The target is a DUF2493 domain-containing protein from Bacillus, possibly just one domain of it. The site lies mostly on helices, with a short loop alongside, and mixes nonpolar side chains with polar and positively charged ones. The binder is a nanobody (VHH). None of these designs has been made or tested, and all structures and binding effects are computed.

Target sequence: MVKVIVAGSRKFNDYKKLATNLVAYFMRKGYYPKDVEIVSGTAGGADKLGEKFAKKAGCKLTRMPADWDGLGKKAGFIRNWDMAKYAGSDGVCFCFWDGNSKGTKHMIDLARKEGLETHVIVFS

Starting nanobody: QLQLVESGGGLVQAGGSLRLSCTASGSTLNMGWFRQGPGKEREFVAVIEIDTGRTYYVDSVKGRFTISRDNAKNTLYLQMNSLKSEDTAVYYCAAYTLSNPSYMYWGKGTRVTVSS

A model of the two together, with the target as the first chain:
Amino acid sequence: MVKVIVAGSRKFNDYKKLATNLVAYFMRKGYYPKDVEIVSGTAGGADKLGEKFAKKAGCKLTRMPADWDGLGKKAGFIRNWDMAKYAGSDGVCFCFWDGNSKGTKHMIDLARKEGLETHVIVFS
Amino acid sequence: QLQLVESGGGLVQAGGSLRLSCTASGSTLNMGWFRQGPGKEREFVAVIEIDTGRTYYVDSVKGRFTISRDNAKNTLYLQMNSLKSEDTAVYYCAAYTLSNPSYMYWGKGTRVTVSS
């Protein structure tokens, strides 16, 4: 089962764009949604829309929330690390990025460093 | 239920061209083409994103095949130029819908035979 991280900016609100990109990828790779696991950091925006997609498409959904209370300012970065490790080098990362979000940039950079196939969709 | 109907397959000489069509009975999210050659598994050929018009191709057809869509007619096209014997296959139209992204819809296929 392929693990697909869906992450991005909290401002991202275009579900159709998210669904379009994921489905095009599934078609290119010959993946069926039932054989895909969506990994969500549970933030607003792109993370939430990724969860919506998983539920509608019948993907497995794994939620990995940040521990803001326990870890403070670093919680988001640690969560991103945990997601990349969970997905592994055979995993995929889709990031919907406004070009400015530092949390999203961190996720992109980390996914690339950890060997995940990384797709960046910039929105305005 | 979404229905997909392909047409345009046939016999063509190597170096020739064909244009495949696929008409969808309703709204689609993405549409694409797959093919299955003799003794081979079905493989991805091309996809077009409804939102952006962005296209993706398998490497073996880049520069020779062009996927396009006429939104008014709900019709997907595949222009196949510089055909090779390796392109011989049954070509299938495939689509997802926004309302049901859990299921990929398939056409019946149209046969393309490239002779030398």

Residues are numbered sequentially along each chain, not by an antibody scheme. Each mutant is built on and compared with the reference, the best design so far, beginning with the starting nanobody.

Does the Asn30→Trp/Ser102→Val mutant retain less affinity for the target than the reference?

Yes, it is predicted to retain far less. In the reference, binder Asn30 hydrogen-bonds to the backbone of target Thr20 and rests against Val23, while binder Ser102 meets target Ala57. The mutant cannot be placed reliably, so its contacts are unknown. Tryptophan may be too bulky so close to the helix, though valine could share the blame.

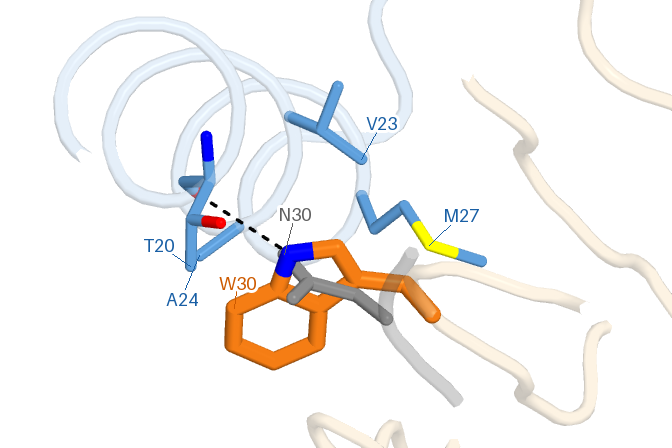
Asn30→Trp beside target Thr20, Val23, Ala24 and Met27, with the old side chain gray, the new one orange and target residues blue. Throughout, dashed lines are the polar contacts of just the one model drawn; the text goes by what most predictions agree on, which may be fewer bonds.

Should Gly32→Met/Pro101→Asp go into an affinity-maturation round?

No; it is predicted to undermine binding severely. Binder Gly32 only grazes target Met27, and binder Pro101 lies against target Lys56 and Ala57. No dependable complex emerges for the mutant. Methionine may lack room where glycine sits, and any attraction between aspartate and the lysine may not repay the cost of partly burying a charge.

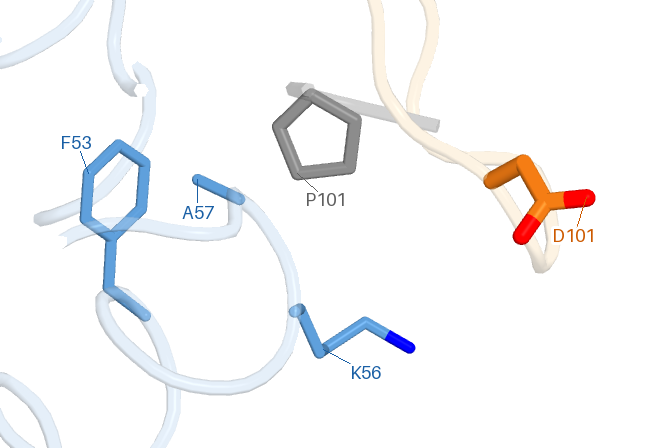
Pro101→Asp, overlaid on the reference pose, with target Phe53, Lys56 and Ala57.

How does Tyr56→Gly/Leu98→Gly affect recognition of the target?

Predicted recognition suffers greatly. Binder Tyr56 leans on target Arg28, and binder Leu98 on target Tyr15. Glycine removes both side chains and loosens the backbone, which plausibly explains why the mutant has no convincing bound arrangement. Which loss matters more is unclear.

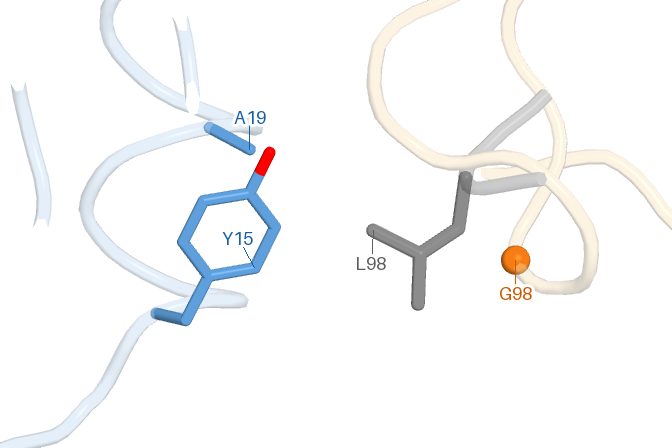
Leu98→Gly near target Tyr15 and Ala19.

Might the Ile50→Leu/Ser102→Thr mutant bind more poorly?

Yes, much poorer binding is expected. Binder Ile50 brushes target Lys16 and Thr20, whereas leucine brushes only Thr20. At binder position 102, threonine meets target Ala57 just as serine does. These small contact changes do not explain so large a drop.

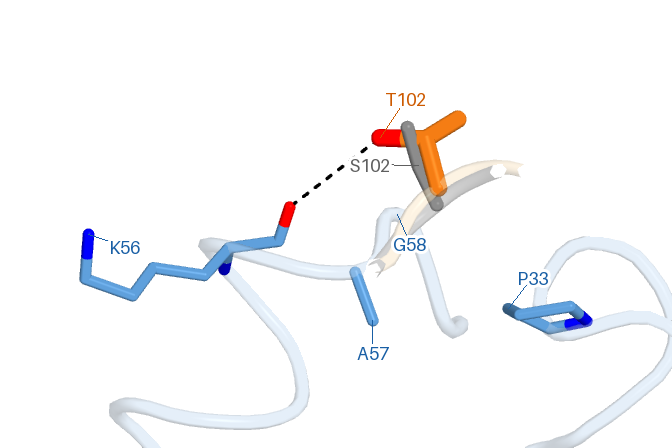
Ser102→Thr with target Pro33, Lys56, Ala57 and Gly58.

Does Tyr96→Phe/Pro101→Ser leave the nanobody with less affinity than the reference?

Yes, its computed affinity is far lower. Binder Tyr96 sits against a nonpolar patch of target Val23, Met27 and Pro33, and binder Pro101 against target Lys56 and Ala57. Phenylalanine keeps the aromatic ring but drops the hydroxyl, while serine gives up proline's rigidity and nonpolar surface. Either could matter, and the mutant's placement is too uncertain to reveal new contacts.

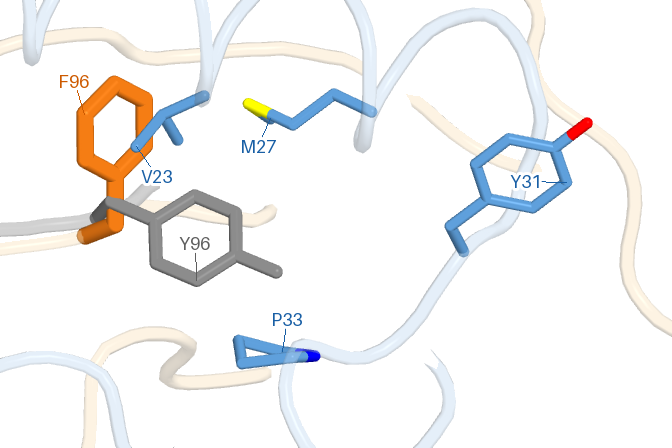
Tyr96→Phe among target Val23, Met27, Tyr31 and Pro33.

Is Met31→Leu/Val47→Ile worth including in affinity maturation?

It is optional; predicted binding is about the same. Binder residue 31 only skims target Met27 with either side chain. Binder Ile47 keeps valine's contact with target Met27 and also reaches Ala24, but binder Asn30 loses its packing against target Val23. The gain and loss may offset each other, and the starting nanobody remains the reference.

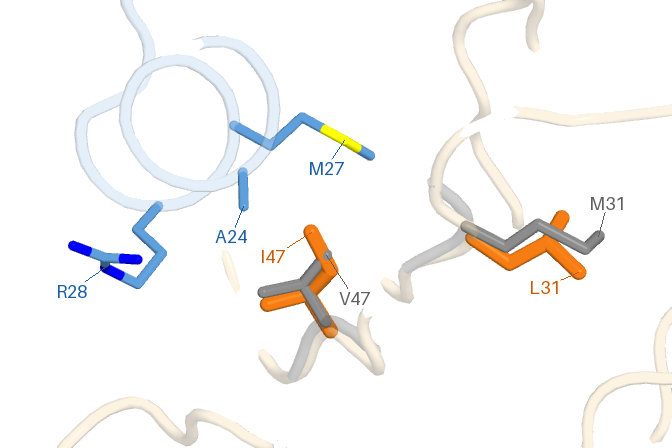
Val47→Ile and Met31→Leu with target Ala24, Met27 and Arg28.

Could you explain what Pro101→Leu/Met104→Pro does to recognition?

Predicted recognition improves greatly. Where binder Pro101 meets target Lys56 and Ala57, leucine settles against Ala19, Phe53 and Ala57, a nonpolar cluster well suited to its branched hydrocarbon side chain. Binder Met104 only grazes target Met27 and Tyr32, whereas proline rests against Tyr32, a common pairing of proline with an aromatic ring. Elsewhere, binder Leu29 gains target Lys16, and binder Asn30 eases away from target Val23.

Better nonpolar burial and a stiffer loop are plausible causes, but neither substitution is tried alone. Both are carried forward in the new reference.

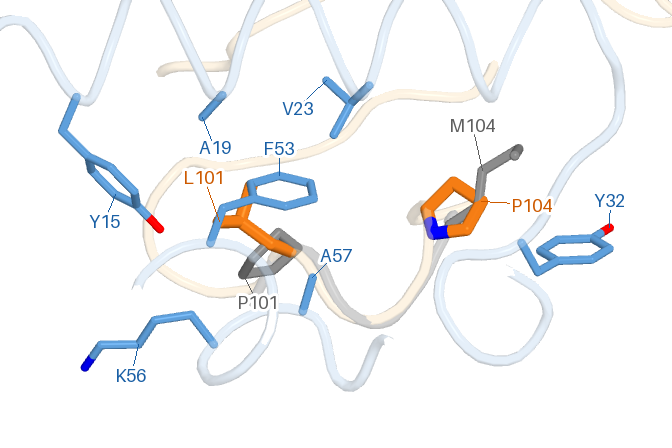
Pro101→Leu and Met104→Pro with target residues including Ala19, Tyr32, Phe53, Lys56 and Ala57.

Would Asn30→Phe/Tyr96→Leu be expected to weaken binding?

Yes, far weaker binding is predicted. Binder Asn30 now makes only glancing contact with target Val23, Ala24 and Met27, while binder Tyr96 still covers target Val23, Met27 and Pro33. The mutant yields no trustworthy pose. Both new side chains are hydrophobic, so the trouble may be shape, with too much bulk at one position or a missing flat ring at the other.

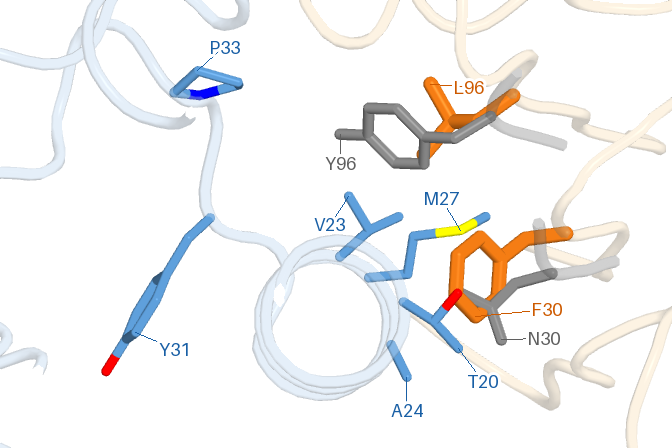
Asn30→Phe and Tyr96→Leu facing target Thr20, Val23, Ala24, Met27, Tyr31 and Pro33.

Does the Ser102→Thr/Pro104→Leu mutant hold the target less tightly than the reference?

Yes, its predicted affinity is lower. Binder residues 102 and 104 keep their respective target partners, Ala57 and Tyr32. Binder Leu29 gains target Thr20 and binder Asn30 regains target Val23, but binder Leu101 trades target Ala19 for Lys56. That drift from the nonpolar cluster, or the loss of proline's stiffness, may outweigh the added contacts.

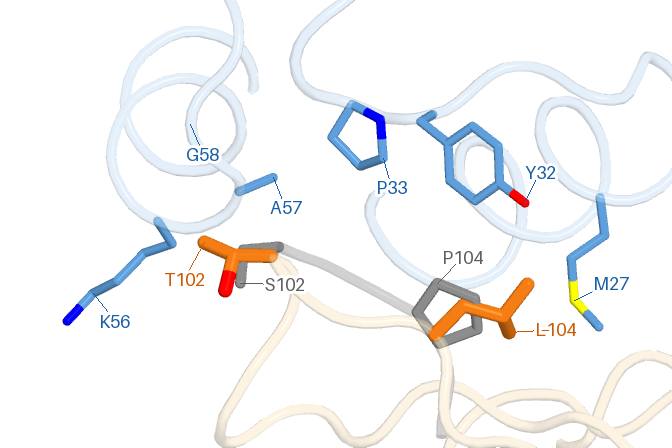
Ser102→Thr and Pro104→Leu with target residues including Tyr32, Pro33, Lys56 and Ala57.

Should affinity maturation take up Leu29→Tyr/Tyr56→Trp?

No; modelled binding falls sharply. Binder Leu29 lies along target Lys16, Ala19 and Val23. Tyrosine there hydrogen-bonds to the backbone of target Lys16 and Thr20 and to the Thr20 side chain, and presses against Thr20 and Val23. Binder Trp56 keeps the old contact with target Arg28.

Elsewhere, binder Asn30 and Asp51 gain target Val23 and Lys16, respectively, while binder Leu98 and Leu101 lose target Tyr15 and Ala19. The larger rings may displace useful nonpolar packing, and new hydrogen bonds often earn little when they merely replace bonds to water.

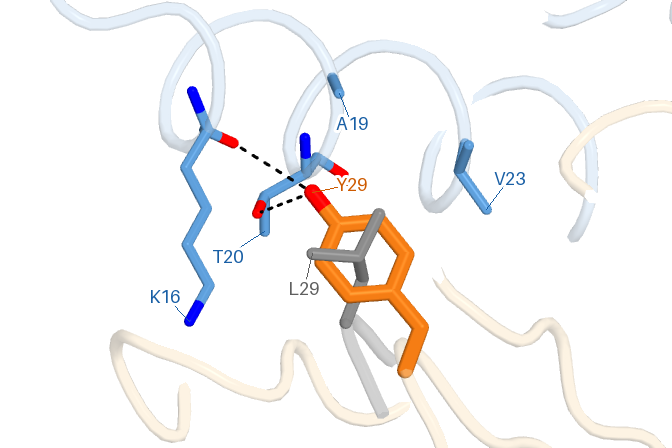
Leu29→Tyr beside target Lys16, Ala19, Thr20 and Val23.

What happens to recognition with Asn30→Ala/Glu49→Met?

Recognition is predicted to improve. In place of asparagine's glancing contacts, binder Ala30 fits against target Ala24. Binder Met49 keeps glutamate's contacts with target Thr20 and Ala24 and adds Asn21. Binder Leu29 also gains target Thr20, and binder Val47 gains target Ala24.

A smaller side chain at one position and an uncharged one at the other may let the nanobody sit more snugly on this neutral stretch of helix. Their separate contributions are unknown, and both join the reference.

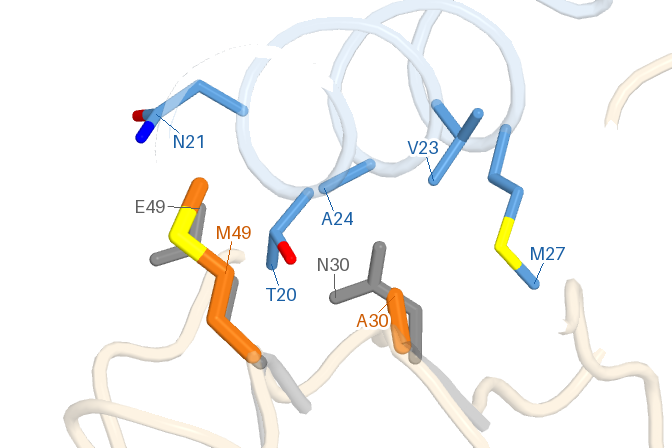
Glu49→Met and Asn30→Ala with target Thr20, Asn21, Val23, Ala24 and Met27.

Might Leu29→Tyr/Asp51→Ser make for a poorer binder?

Yes, a much poorer one is expected. Binder Tyr29 keeps leucine's packing with target Ala19, Thr20 and Val23, though not with Lys16, and forms the same hydrogen bonds as before. Binder Asp51 skims target Lys17 and Thr20, and serine skims only Thr20. Meanwhile, binder Ala30 and Val47 lose target Ala24, and binder Met49 loses target Asn21. Both Tyr29 mutants thus shed packing elsewhere, suggesting that the ring props the surfaces apart, though each carries a second substitution.

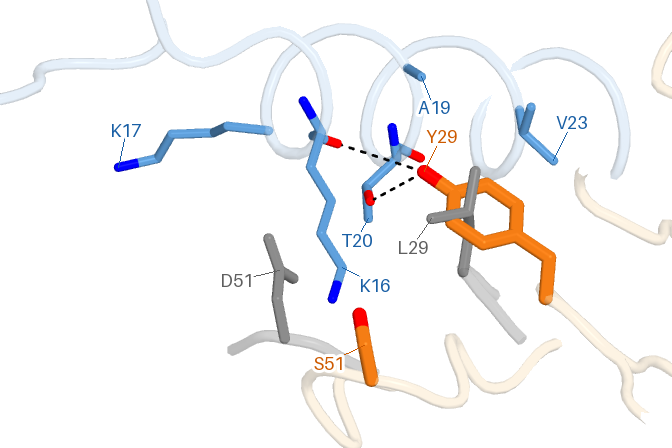
Leu29→Tyr and Asp51→Ser near target Lys16, Lys17, Ala19, Thr20 and Val23.

Does Ala30→Arg/Tyr96→Asp retain less affinity than the reference?

Yes, far less, according to the prediction. Binder Ala30 faces target Ala24, and binder Tyr96 covers target Val23 and Met27. The mutant has no reliably modelled complex. Both substitutions bring charge to nonpolar surface, where shedding water is probably costly, and arginine also needs much more room than alanine.

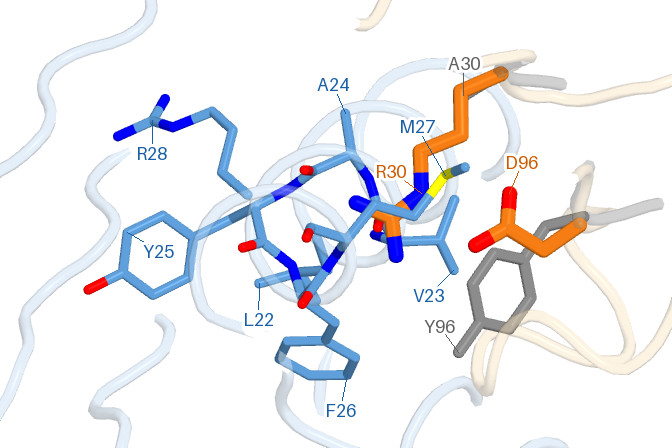
Ala30→Arg and Tyr96→Asp, overlaid on the reference pose, with target Leu22 through Arg28.

Does Leu29→Ala/Ser102→Asp belong in an affinity-maturation round?

No; it is predicted to weaken binding. Binder Leu29 spans target Lys16, Ala19, Thr20 and Val23, whereas alanine hardly reaches Thr20. Binder Asp102 keeps serine's contact with target Ala57, and binder Leu98 shifts from target Tyr15 to Lys16. Lost leucine packing is a likely cause, although the new charge may contribute.

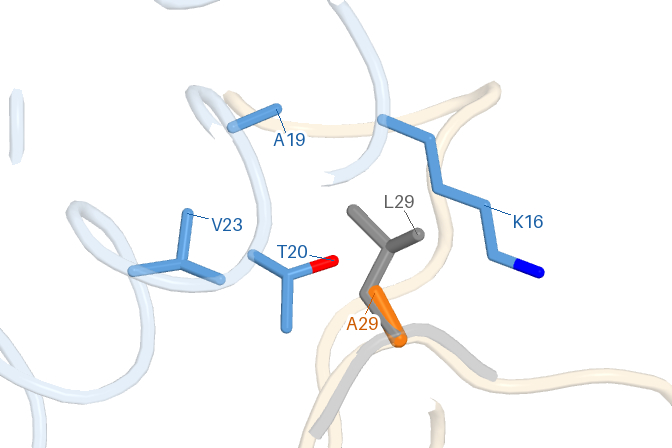
Leu29→Ala with target Lys16, Ala19, Thr20 and Val23.

Can you help me understand how Tyr96→Met/Leu101→Phe affects recognition?

Computed recognition suffers badly. Binder Tyr96 rests on target Val23 and Met27, and binder Leu101 on target Ala19, Phe53 and Ala57. Where the mutant would sit is uncertain. Flexible methionine may replace the ring poorly, or phenylalanine may not fit the space that leucine fills.

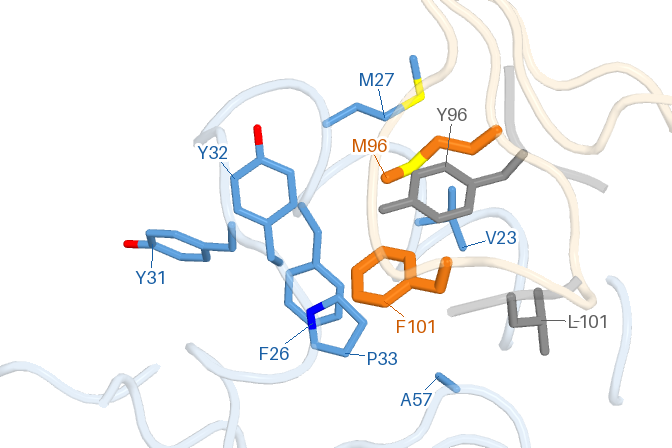
Leu101→Phe and Tyr96→Met with target residues including Val23, Met27, Pro33 and Ala57.

Is poorer binding expected from Asp51→Glu/Ser102→Ala?

No; predicted binding is similar. Binder residue 51 exchanges faint contact with target Lys17 and Thr20 for faint contact with Lys16. Binder Ala102 only brushes target Pro33, Lys56 and Ala57, giving up serine's closer fit to Ala57. Neither that fit nor the serine hydroxyl appears essential here, and the reference stays unchanged.

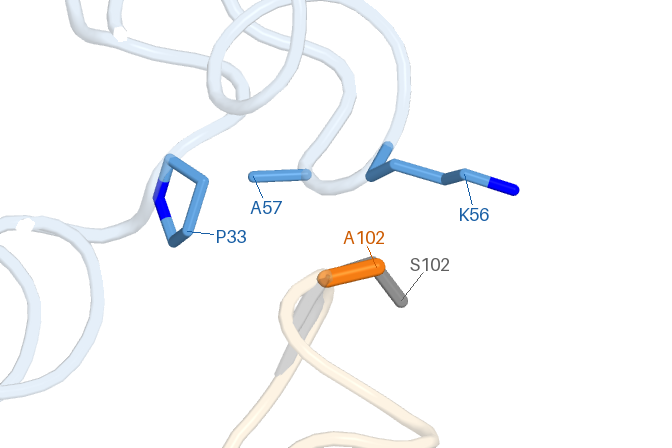
Ser102→Ala beside target Pro33, Lys56 and Ala57.

Does the Val47→Pro/Pro104→Ala mutant keep less affinity than the reference?

Yes, it is predicted to keep less. Binder Val47 contacts target Ala24 and Met27, but proline only grazes Ala24. Binder Pro104 rests on target Tyr32, but alanine finds no lasting partner. Binder Phe44 also loses target Met27, and binder Tyr103 loses target Tyr32. Proline may distort the framework strand, while alanine may relax the loop beside that target tyrosine.

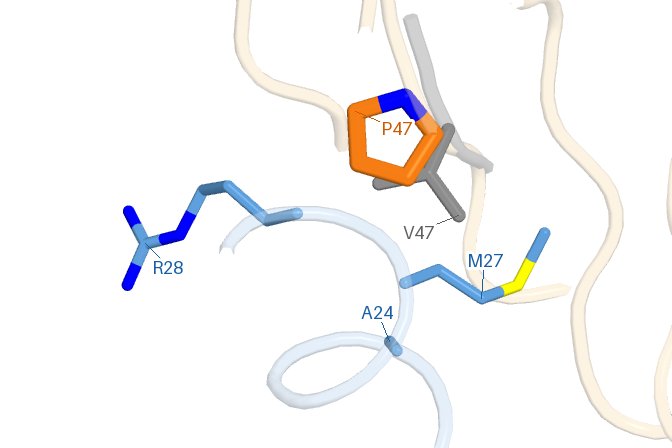
Val47→Pro with target Ala24, Met27 and Arg28.

Which design comes out best overall?

It is the nanobody carrying Asn30→Ala/Glu49→Met/Pro101→Leu/Met104→Pro. It is predicted to bind far better than the starting design, and its interface is modelled with confidence.

Final sequence: QLQLVESGGGLVQAGGSLRLSCTASGSTLAMGWFRQGPGKEREFVAVIMIDTGRTYYVDSVKGRFTISRDNAKNTLYLQMNSLKSEDTAVYYCAAYTLSNLSYPYWGKGTRVTVSS

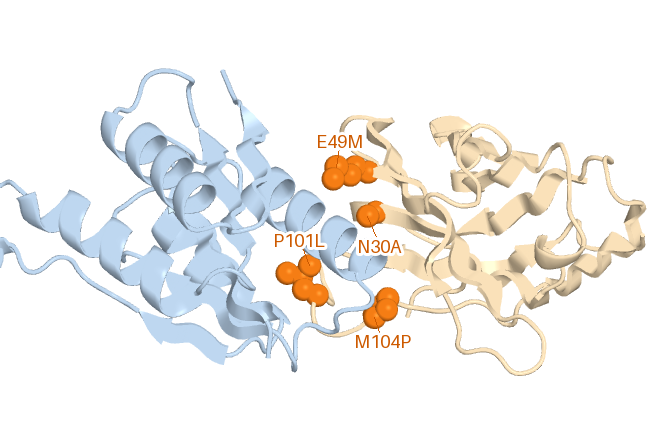
The whole final complex, with the target pale blue, the binder pale orange and side chains that differ from the start as orange spheres.

What does this target want from a binder?

The predictions favor closely fitted, mostly nonpolar packing along the target helix from Tyr15 to Arg28. On the binder, that means a medium-sized aliphatic Leu29 over target Ala19, Thr20 and Val23, and a small Ala30 with uncharged Val47 and Met49 around target Ala24. Aromatic binder residues Phe34, Phe44 and Tyr96 gather around target Met27. At the ends, binder Leu98 meets target Tyr15 and binder Tyr56 meets target Arg28.

They also favor binder Leu101 in the target's Ala19, Phe53 and Ala57 cluster, together with binder Tyr103 and a rigid Pro104 against target Tyr32. The paired substitutions Met31→Leu/Val47→Ile and Asp51→Glu/Ser102→Ala appear tolerated, although mild-looking changes are not always harmless.

The predictions disfavor designs with bulky residues at binder position 30, tyrosine or alanine at 29, charges facing the nonpolar patch, or replacements for Tyr96, Leu101 or Pro104. The same goes for proline at 47 and glycines at 56 and 98. Because every mutant changes two residues, these preferences for single positions remain inferences. Overall, the predictions favor preserving the fit across the whole site over adding hydrogen bonds at one spot.